The starting design is a 65-residue helical minibinder that lies against a DUF3848 domain-containing protein from Aneurinibacillus, mainly through its first two helices. Every structure and outcome here is a computational prediction, and nothing has been measured in an assay.

Target sequence: MNKEQIRGFLDKARHAIFLGEELKEGTKPKTQEEYLELYETRVERDPLRETALLKEAITPLLSLYKEKWRYDNRAAELMTGNSLPEPEDEEGWLLEVYDEIMNTDTEEEWEYFVARFTS

Starting binder: GVLTELERFKLRIAKMFDRASREYEAAPGSPEVQRRYEYAQRQFERIFGPDADVDDALAELRRRA

Predicted complex (target, then binder):
Amino acid sequence: MNKEQIRGFLDKARHAIFLGEELKEGTKPKTQEEYLELYETRVERDPLRETALLKEAITPLLSLYKEKWRYDNRAAELMTGNSLPEPEDEEGWLLEVYDEIMNTDTEEEWEYFVARFTS
Amino acid sequence: GVLTELERFKLRIAKMFDRASREYEAAPGSPEVQRRYEYAQRQFERIFGPDADVDDALAELRRRA
Repeated sequence: MNKEQIRGFLDKARHAIFLGEELKEGTKPKTQEEYLELYETRVERDPLRETALLKEAITPLLSLYKEKWRYDNRAAELMTGNSLPEPEDEEGWLLEVYDEIMNTDTEEEWEYFVARFTS
Repeated sequence: GVLTELERFKLRIAKMFDRASREYEAAPGSPEVQRRYEYAQRQFERIFGPDADVDDALAELRRRA
């Protein structure tokens, strides 16, 4: 899987989370700050559809995400003596991905997140 | 980035707990919100220690960024 494909999946995941829509050809918000602003003003929410869109977008990357998550967790354990329990199932992993994306505040943080997958 | 990989991991955990805390304050009667809050609290305490303050942790990590 190449860098352009990875970014494509991550862009779709971001769009699903913040706008609750499938990313299609054409216009998308340019920055994480724009996504957050649109999210804050969005009135209609459909959690089941948003979850389905997120799952569709991130499933191709889920194995890689788990690998990176586990690496971070081992590093934290080495430094602190403590580790986090792994999510027990797919819904737990989707919630973990959702939380990481939802807590991205800036385009710089978004680009760092993307770089974890592409480097 | 100016943060190390470990510091970025810690920042994610602190942000998760901070968000969960605010959601709990807004909807304390929601079982789902309470479960998320308790999960995020446990993760934060495991990584930062049981006496750590999330606002202080966020401020410190954001200063380094």

On the binder's first helix, Leu6, Phe9 and Ile13 cover a nonpolar patch formed by target Ala76, Met79 and Leu84. Binder Arg8 rests against target Tyr112, while binder Arg12 and Lys15 pair with acidic side chains. The second helix meets the target loop around Leu84 and the helix carrying Leu95 and Asp99. Each mutant is built on, and compared with, the best design so far, called the reference.

## Tyr39→Arg

What verdict would you give Tyr39→Arg for binding the target? Neutral; predicted binding is flat, and the reference stays. The tyrosine, on the second helix, only grazes target Glu96. Arginine lies against target Leu95 and forms salt bridges with Glu96 and Asp99, yet these added contacts bring no clear benefit.

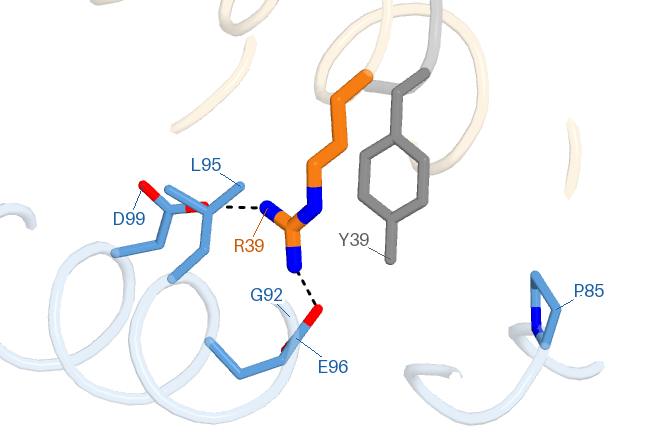
Tyr39→Arg, with the old side chain in gray, the new one in orange and target residues, including Leu95, Glu96 and Asp99, in blue. Only one of the repeated predictions is pictured each time, with dashes for its possible hydrogen bonds; only those that persist from model to model count as bonds in the text.

## Ile13→Phe

Is Ile13→Phe an upgrade or a downgrade? Neither; it is a predicted sideways move and is not kept. Both side chains meet target Leu84, suggesting that either nonpolar shape serves. Nearby, binder Arg12 trades its salt bridge with target Asp72 for one with Glu96.

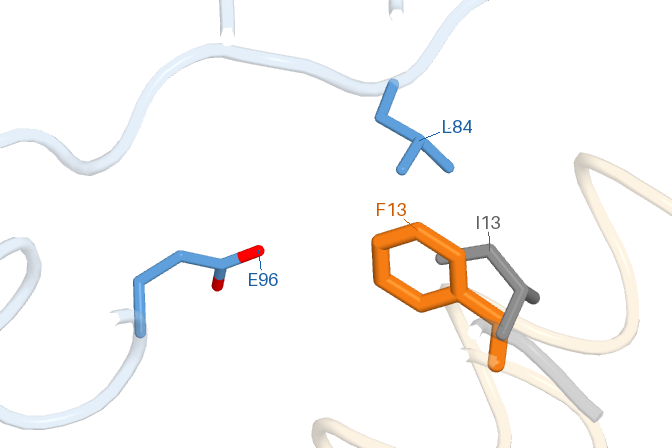
Ile13→Phe beside target Leu84 and Glu96.

## Leu6→Ile

If we swap in Leu6→Ile, does the binder hold on any differently? Not really; the modelled hold is about the same, so leucine stays. Isoleucine keeps the contact with target Met79 and touches Ala75 in place of Ala76, a similar nonpolar fit.

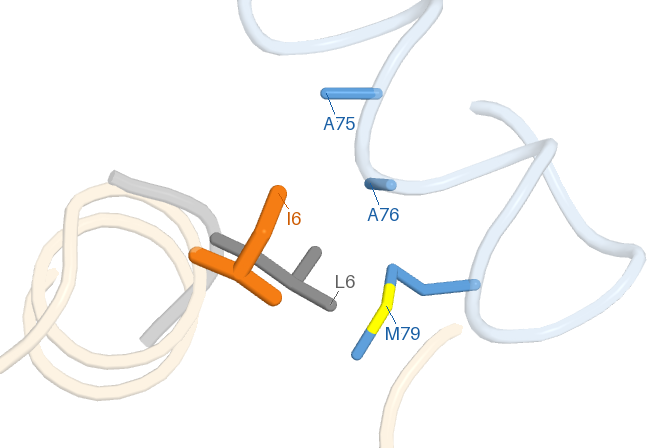
Leu6→Ile with target Ala75, Ala76 and Met79.

## Leu6→Asp

Should Leu6→Asp be avoided? Yes, predicted binding drops. The mutant cannot be placed reliably on the target. Leucine covers target Ala76 and Met79, which probably offer a charged side chain nothing to replace its surrounding water.

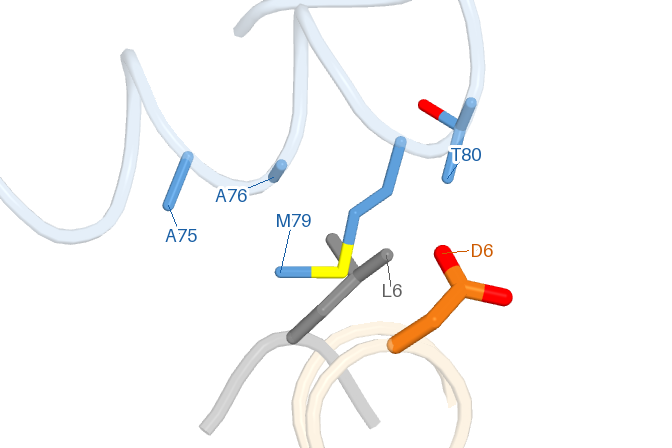
Leu6→Asp near target Ala76, Met79 and Thr80.

## Arg8→Ser

What verdict does Arg8→Ser earn? Unfavourable; computed binding goes down, and the bound arrangement becomes uncertain. Serine is probably too short to reproduce the arginine's contact with target Tyr112.

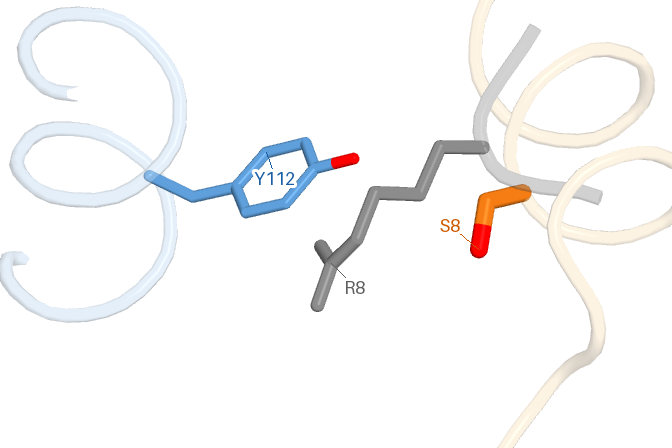
Arg8→Ser beside target Tyr112.

## Gln43→Glu

Is Gln43→Glu a step up or a step down? A predicted step down, with no dependable model of the complex. The glutamine sits on the second helix against target Leu84. Glutamate has nearly the same shape, so the likely problem is its charge, placed beside a nonpolar residue on an acidic surface.

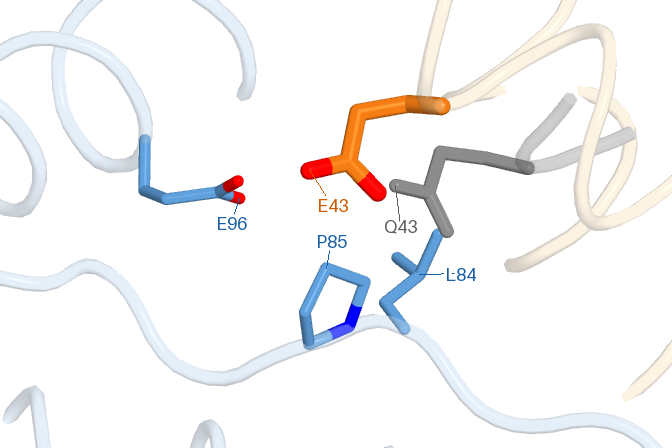
Gln43→Glu with target Leu84, Pro85 and Glu96.

## Arg12→Leu

Does Arg12→Leu change the binder's hold? Yes, it is predicted to hold on far better, and this mutant becomes the reference. Arginine forms salt bridges with target Asp72 and Glu100 but also sits near the positive target Arg116. Leucine gives up those bridges and simply rests against Glu100, while binder Arg19 loses hydrogen bonds to target Met102 and Asn103. Relief from charge repulsion, together with a side chain that is easier to bury, may outweigh these losses.

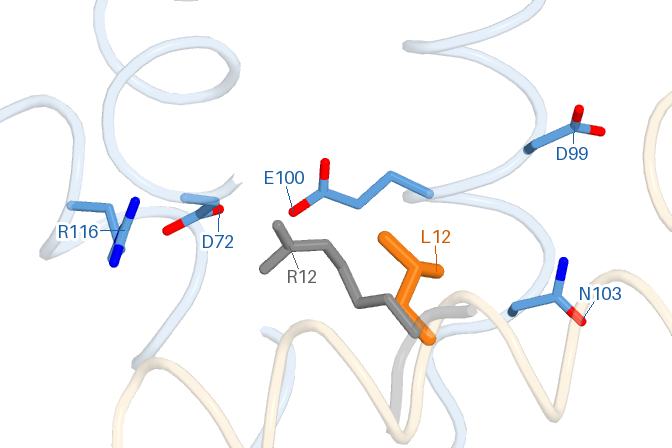
Arg12→Leu among target Asp72, Glu100 and Arg116.

## Tyr39→Arg alongside Leu12

Should Tyr39→Arg be avoided now that the binder carries Leu12? Yes, predicted binding falls. In this reference the tyrosine hydrogen-bonds to target Glu96. Arginine again reaches target Leu95 and pairs with Glu96 and Asp99, but it now displaces that hydrogen bond, which may be why a once neutral mutation has a cost.

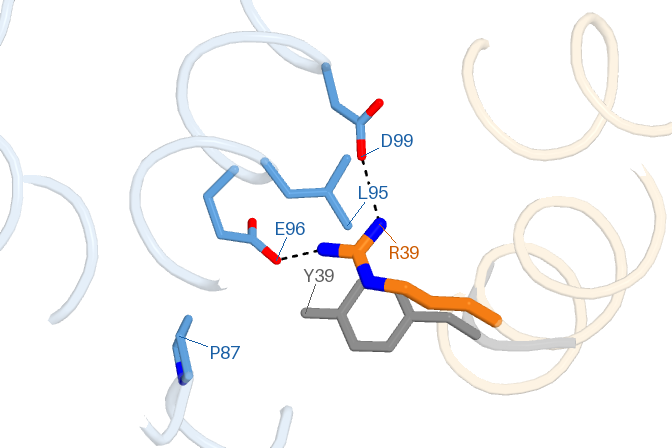
Tyr39→Arg with target Leu95, Glu96 and Asp99.

## Arg8→Tyr

How would you judge Arg8→Tyr? Very unfavourable; computed binding falls sharply. Tyrosine keeps the contact with target Tyr112 and adds a hydrogen bond to Glu100, so the contacts do not explain the result. Losing a positive charge near acidic target residues may contribute.

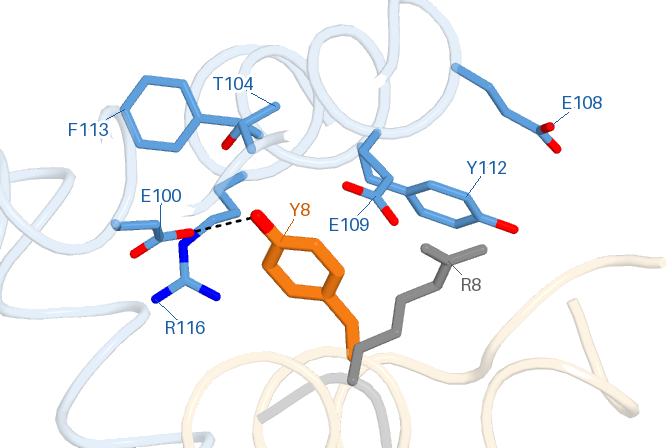
Arg8→Tyr among target Glu100, Glu108 and Tyr112.

## Arg8→Ala

Is Arg8→Ala an upgrade or a downgrade? A large predicted downgrade, leaving the binder's placement in doubt. Alanine has little with which to reach target Tyr112. Taken with serine and tyrosine, it suggests that this position needs both length and positive charge.

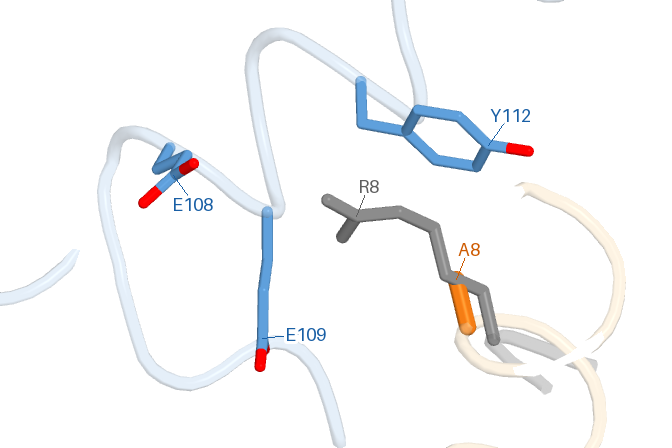
Arg8→Ala near target Glu108, Glu109 and Tyr112.

## Phe9→Lys

With Phe9→Lys swapped in, does the binder grip any differently? Yes, it is expected to lose much of its hold, and no trustworthy complex emerges. The ring contacts target Asp72, Asn73, Ala76 and Leu84. Lysine could in principle pair with Asp72, but probably cannot replace that broad nonpolar face.

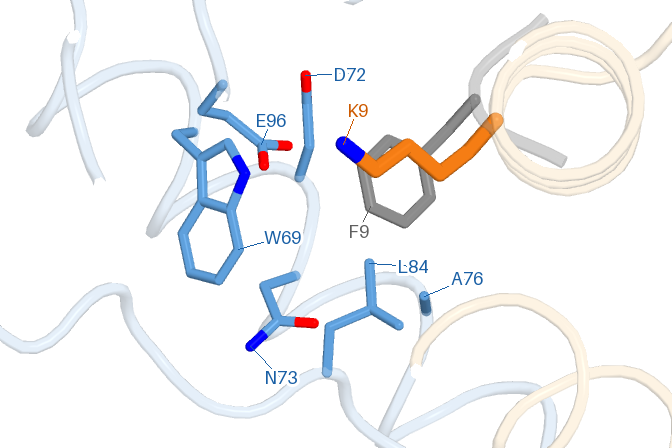
Phe9→Lys among target Asp72, Asn73, Ala76 and Leu84.

## Leu11→His

Should a designer steer clear of Leu11→His? Yes, predicted binding drops steeply, and the binding geometry is unresolved. The leucine only brushes target Glu109, too little to explain the loss. It may instead support the binder's own first helix.

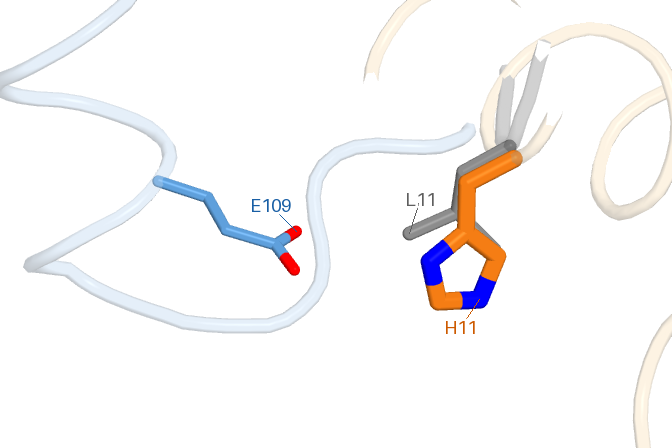
Leu11→His beside target Glu109.

## Arg46→Phe

What is your verdict on Arg46→Phe? Strongly unfavourable; modelled binding goes far down, with no reliable placement. The arginine lies along target Leu84 and Pro85, and its backbone hydrogen-bonds to target Asn82. A rigid ring may fit this loop poorly compared with a flexible, charged chain.

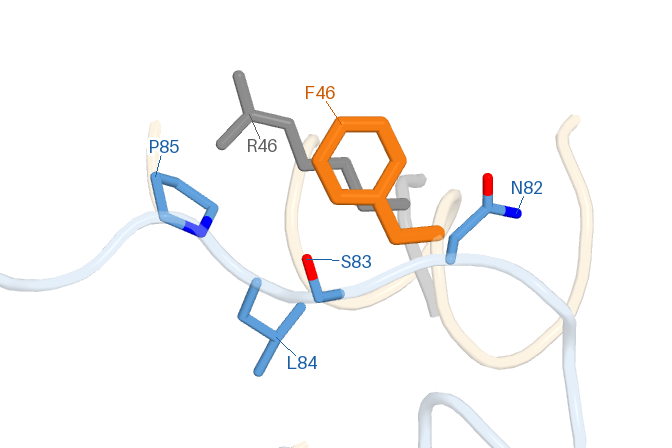
Arg46→Phe with target Asn82, Leu84 and Pro85.

## Arg46→Glu

Does Arg46→Glu move binding up or down? Far down, by prediction, and the structure is too uncertain to show new contacts. Glutamate shortens the side chain and reverses its charge beside the same target loop. Since phenylalanine also fares badly, arginine's reach and positive charge may both matter.

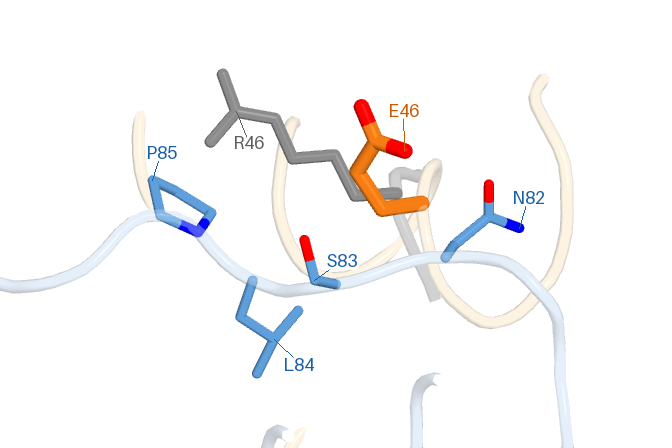
Arg46→Glu with target Asn82, Ser83, Leu84 and Pro85.

## Leu6→Phe

If we swap in Leu6→Phe, does the hold change? Yes, the predicted hold is much stronger, and this mutant becomes the reference. Phenylalanine covers target Ala75, Ala76 and Met79 together, whereas leucine and isoleucine each reach only one of the alanines. Fuller nonpolar coverage is a plausible cause. New links from binder Glu5 to target Tyr71 and from binder Arg8 to target Glu108 may also help.

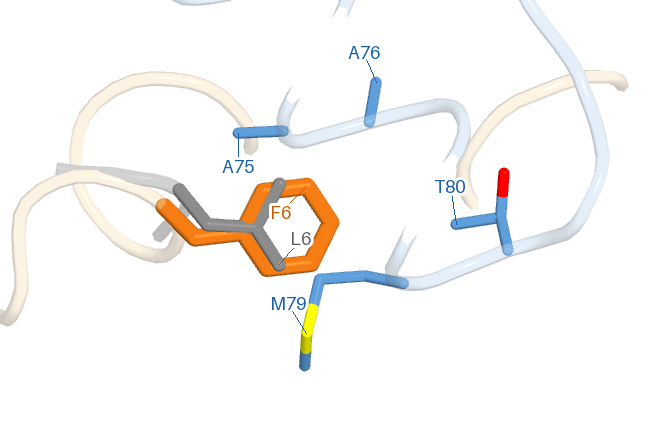
Leu6→Phe with target Ala75, Ala76 and Met79.

## Leu12→Thr

Is Leu12→Thr one to avoid? Yes, computed binding drops a long way. Threonine hardly reaches target Glu100, where leucine sits snugly, and binder Glu5 loses its hydrogen bond to target Tyr71. Removing arginine's charge therefore seems only part of the story here, with nonpolar bulk counting too.

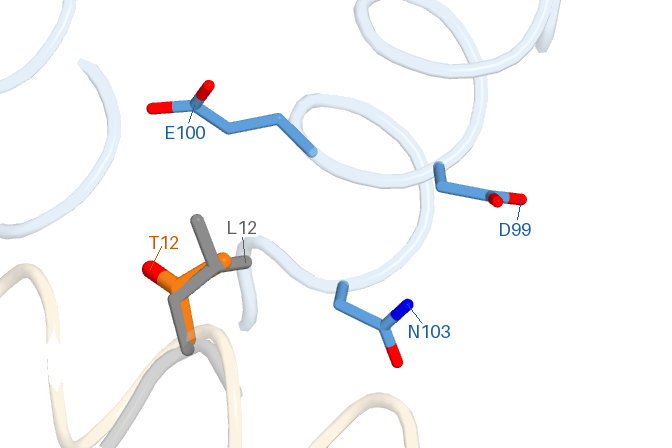
Leu12→Thr near target Asp99, Glu100 and Asn103.

## Glu5→Tyr

What verdict would you give Glu5→Tyr? Very unfavourable; predicted binding falls heavily, and the reference stands. The glutamate, early in the first helix, hydrogen-bonds to target Tyr71, whereas tyrosine meets target Tyr112. Binder Arg8, Lys15 and Arg46 also lose polar links to target Glu108, Asn103 and Ser83 respectively, suggesting that the binder shifts in its site.

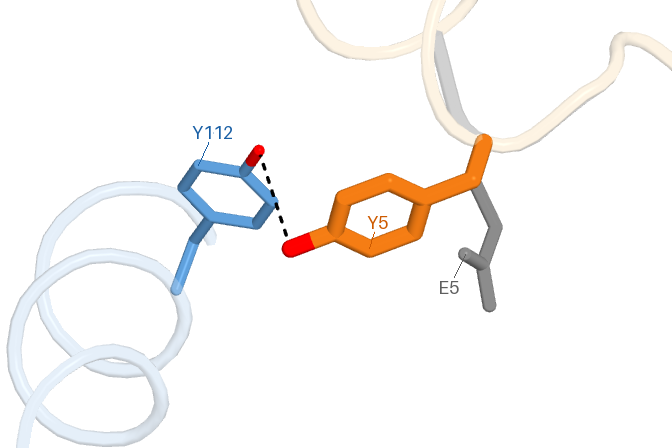
Glu5→Tyr beside target Tyr112, with the old binder laid onto the new pose.

## What this target wants

The best design overall carries Leu6→Phe + Arg12→Leu and is predicted to bind far better than the start, with a confidently modelled interface.

Final binder: GVLTEFERFKLLIAKMFDRASREYEAAPGSPEVQRRYEYAQRQFERIFGPDADVDDALAELRRRA

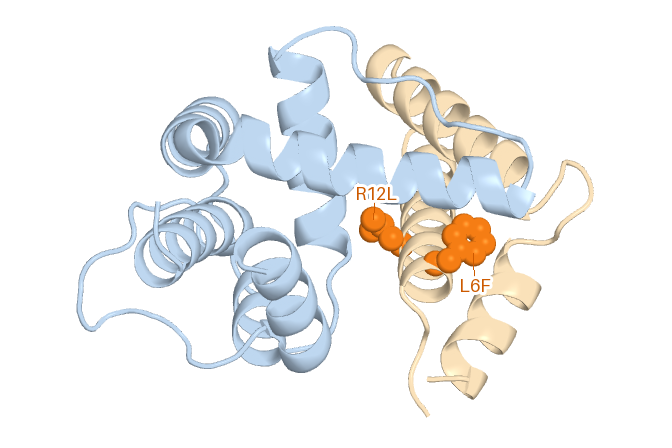
The whole final complex, with the target pale blue, the binder pale orange and the side chains from Leu6→Phe + Arg12→Leu as orange spheres.

The predictions favor substantial nonpolar side chains along the binder's first helix: Phe6 over target Ala75, Ala76 and Met79, Phe9 between target Asp72, Ala76 and Leu84, and Leu12 against target Glu100. Binder position 13 accepts either isoleucine or phenylalanine in the starting design.

Around these, they favor keeping binder Glu5 for target Tyr71, Arg8 for target Glu108 and Tyr112, Tyr39 for target Glu96, and neutral Gln43 and long, positive Arg46 for the target's Leu84 loop. Binder Leu11 is worth keeping despite its minimal contact. Binder Lys15 and Arg36 also form salt bridges, though no mutant tests them.

The predictions argue against a negative charge at binder positions 6, 43 or 46, a positive one at 9 or 12, small side chains at 8 or 12, and aromatic replacements at 5, 8 or 46. Even on this acidic surface, extra salt bridges are a poor guide to predicted binding, and both large gains come from nonpolar replacements.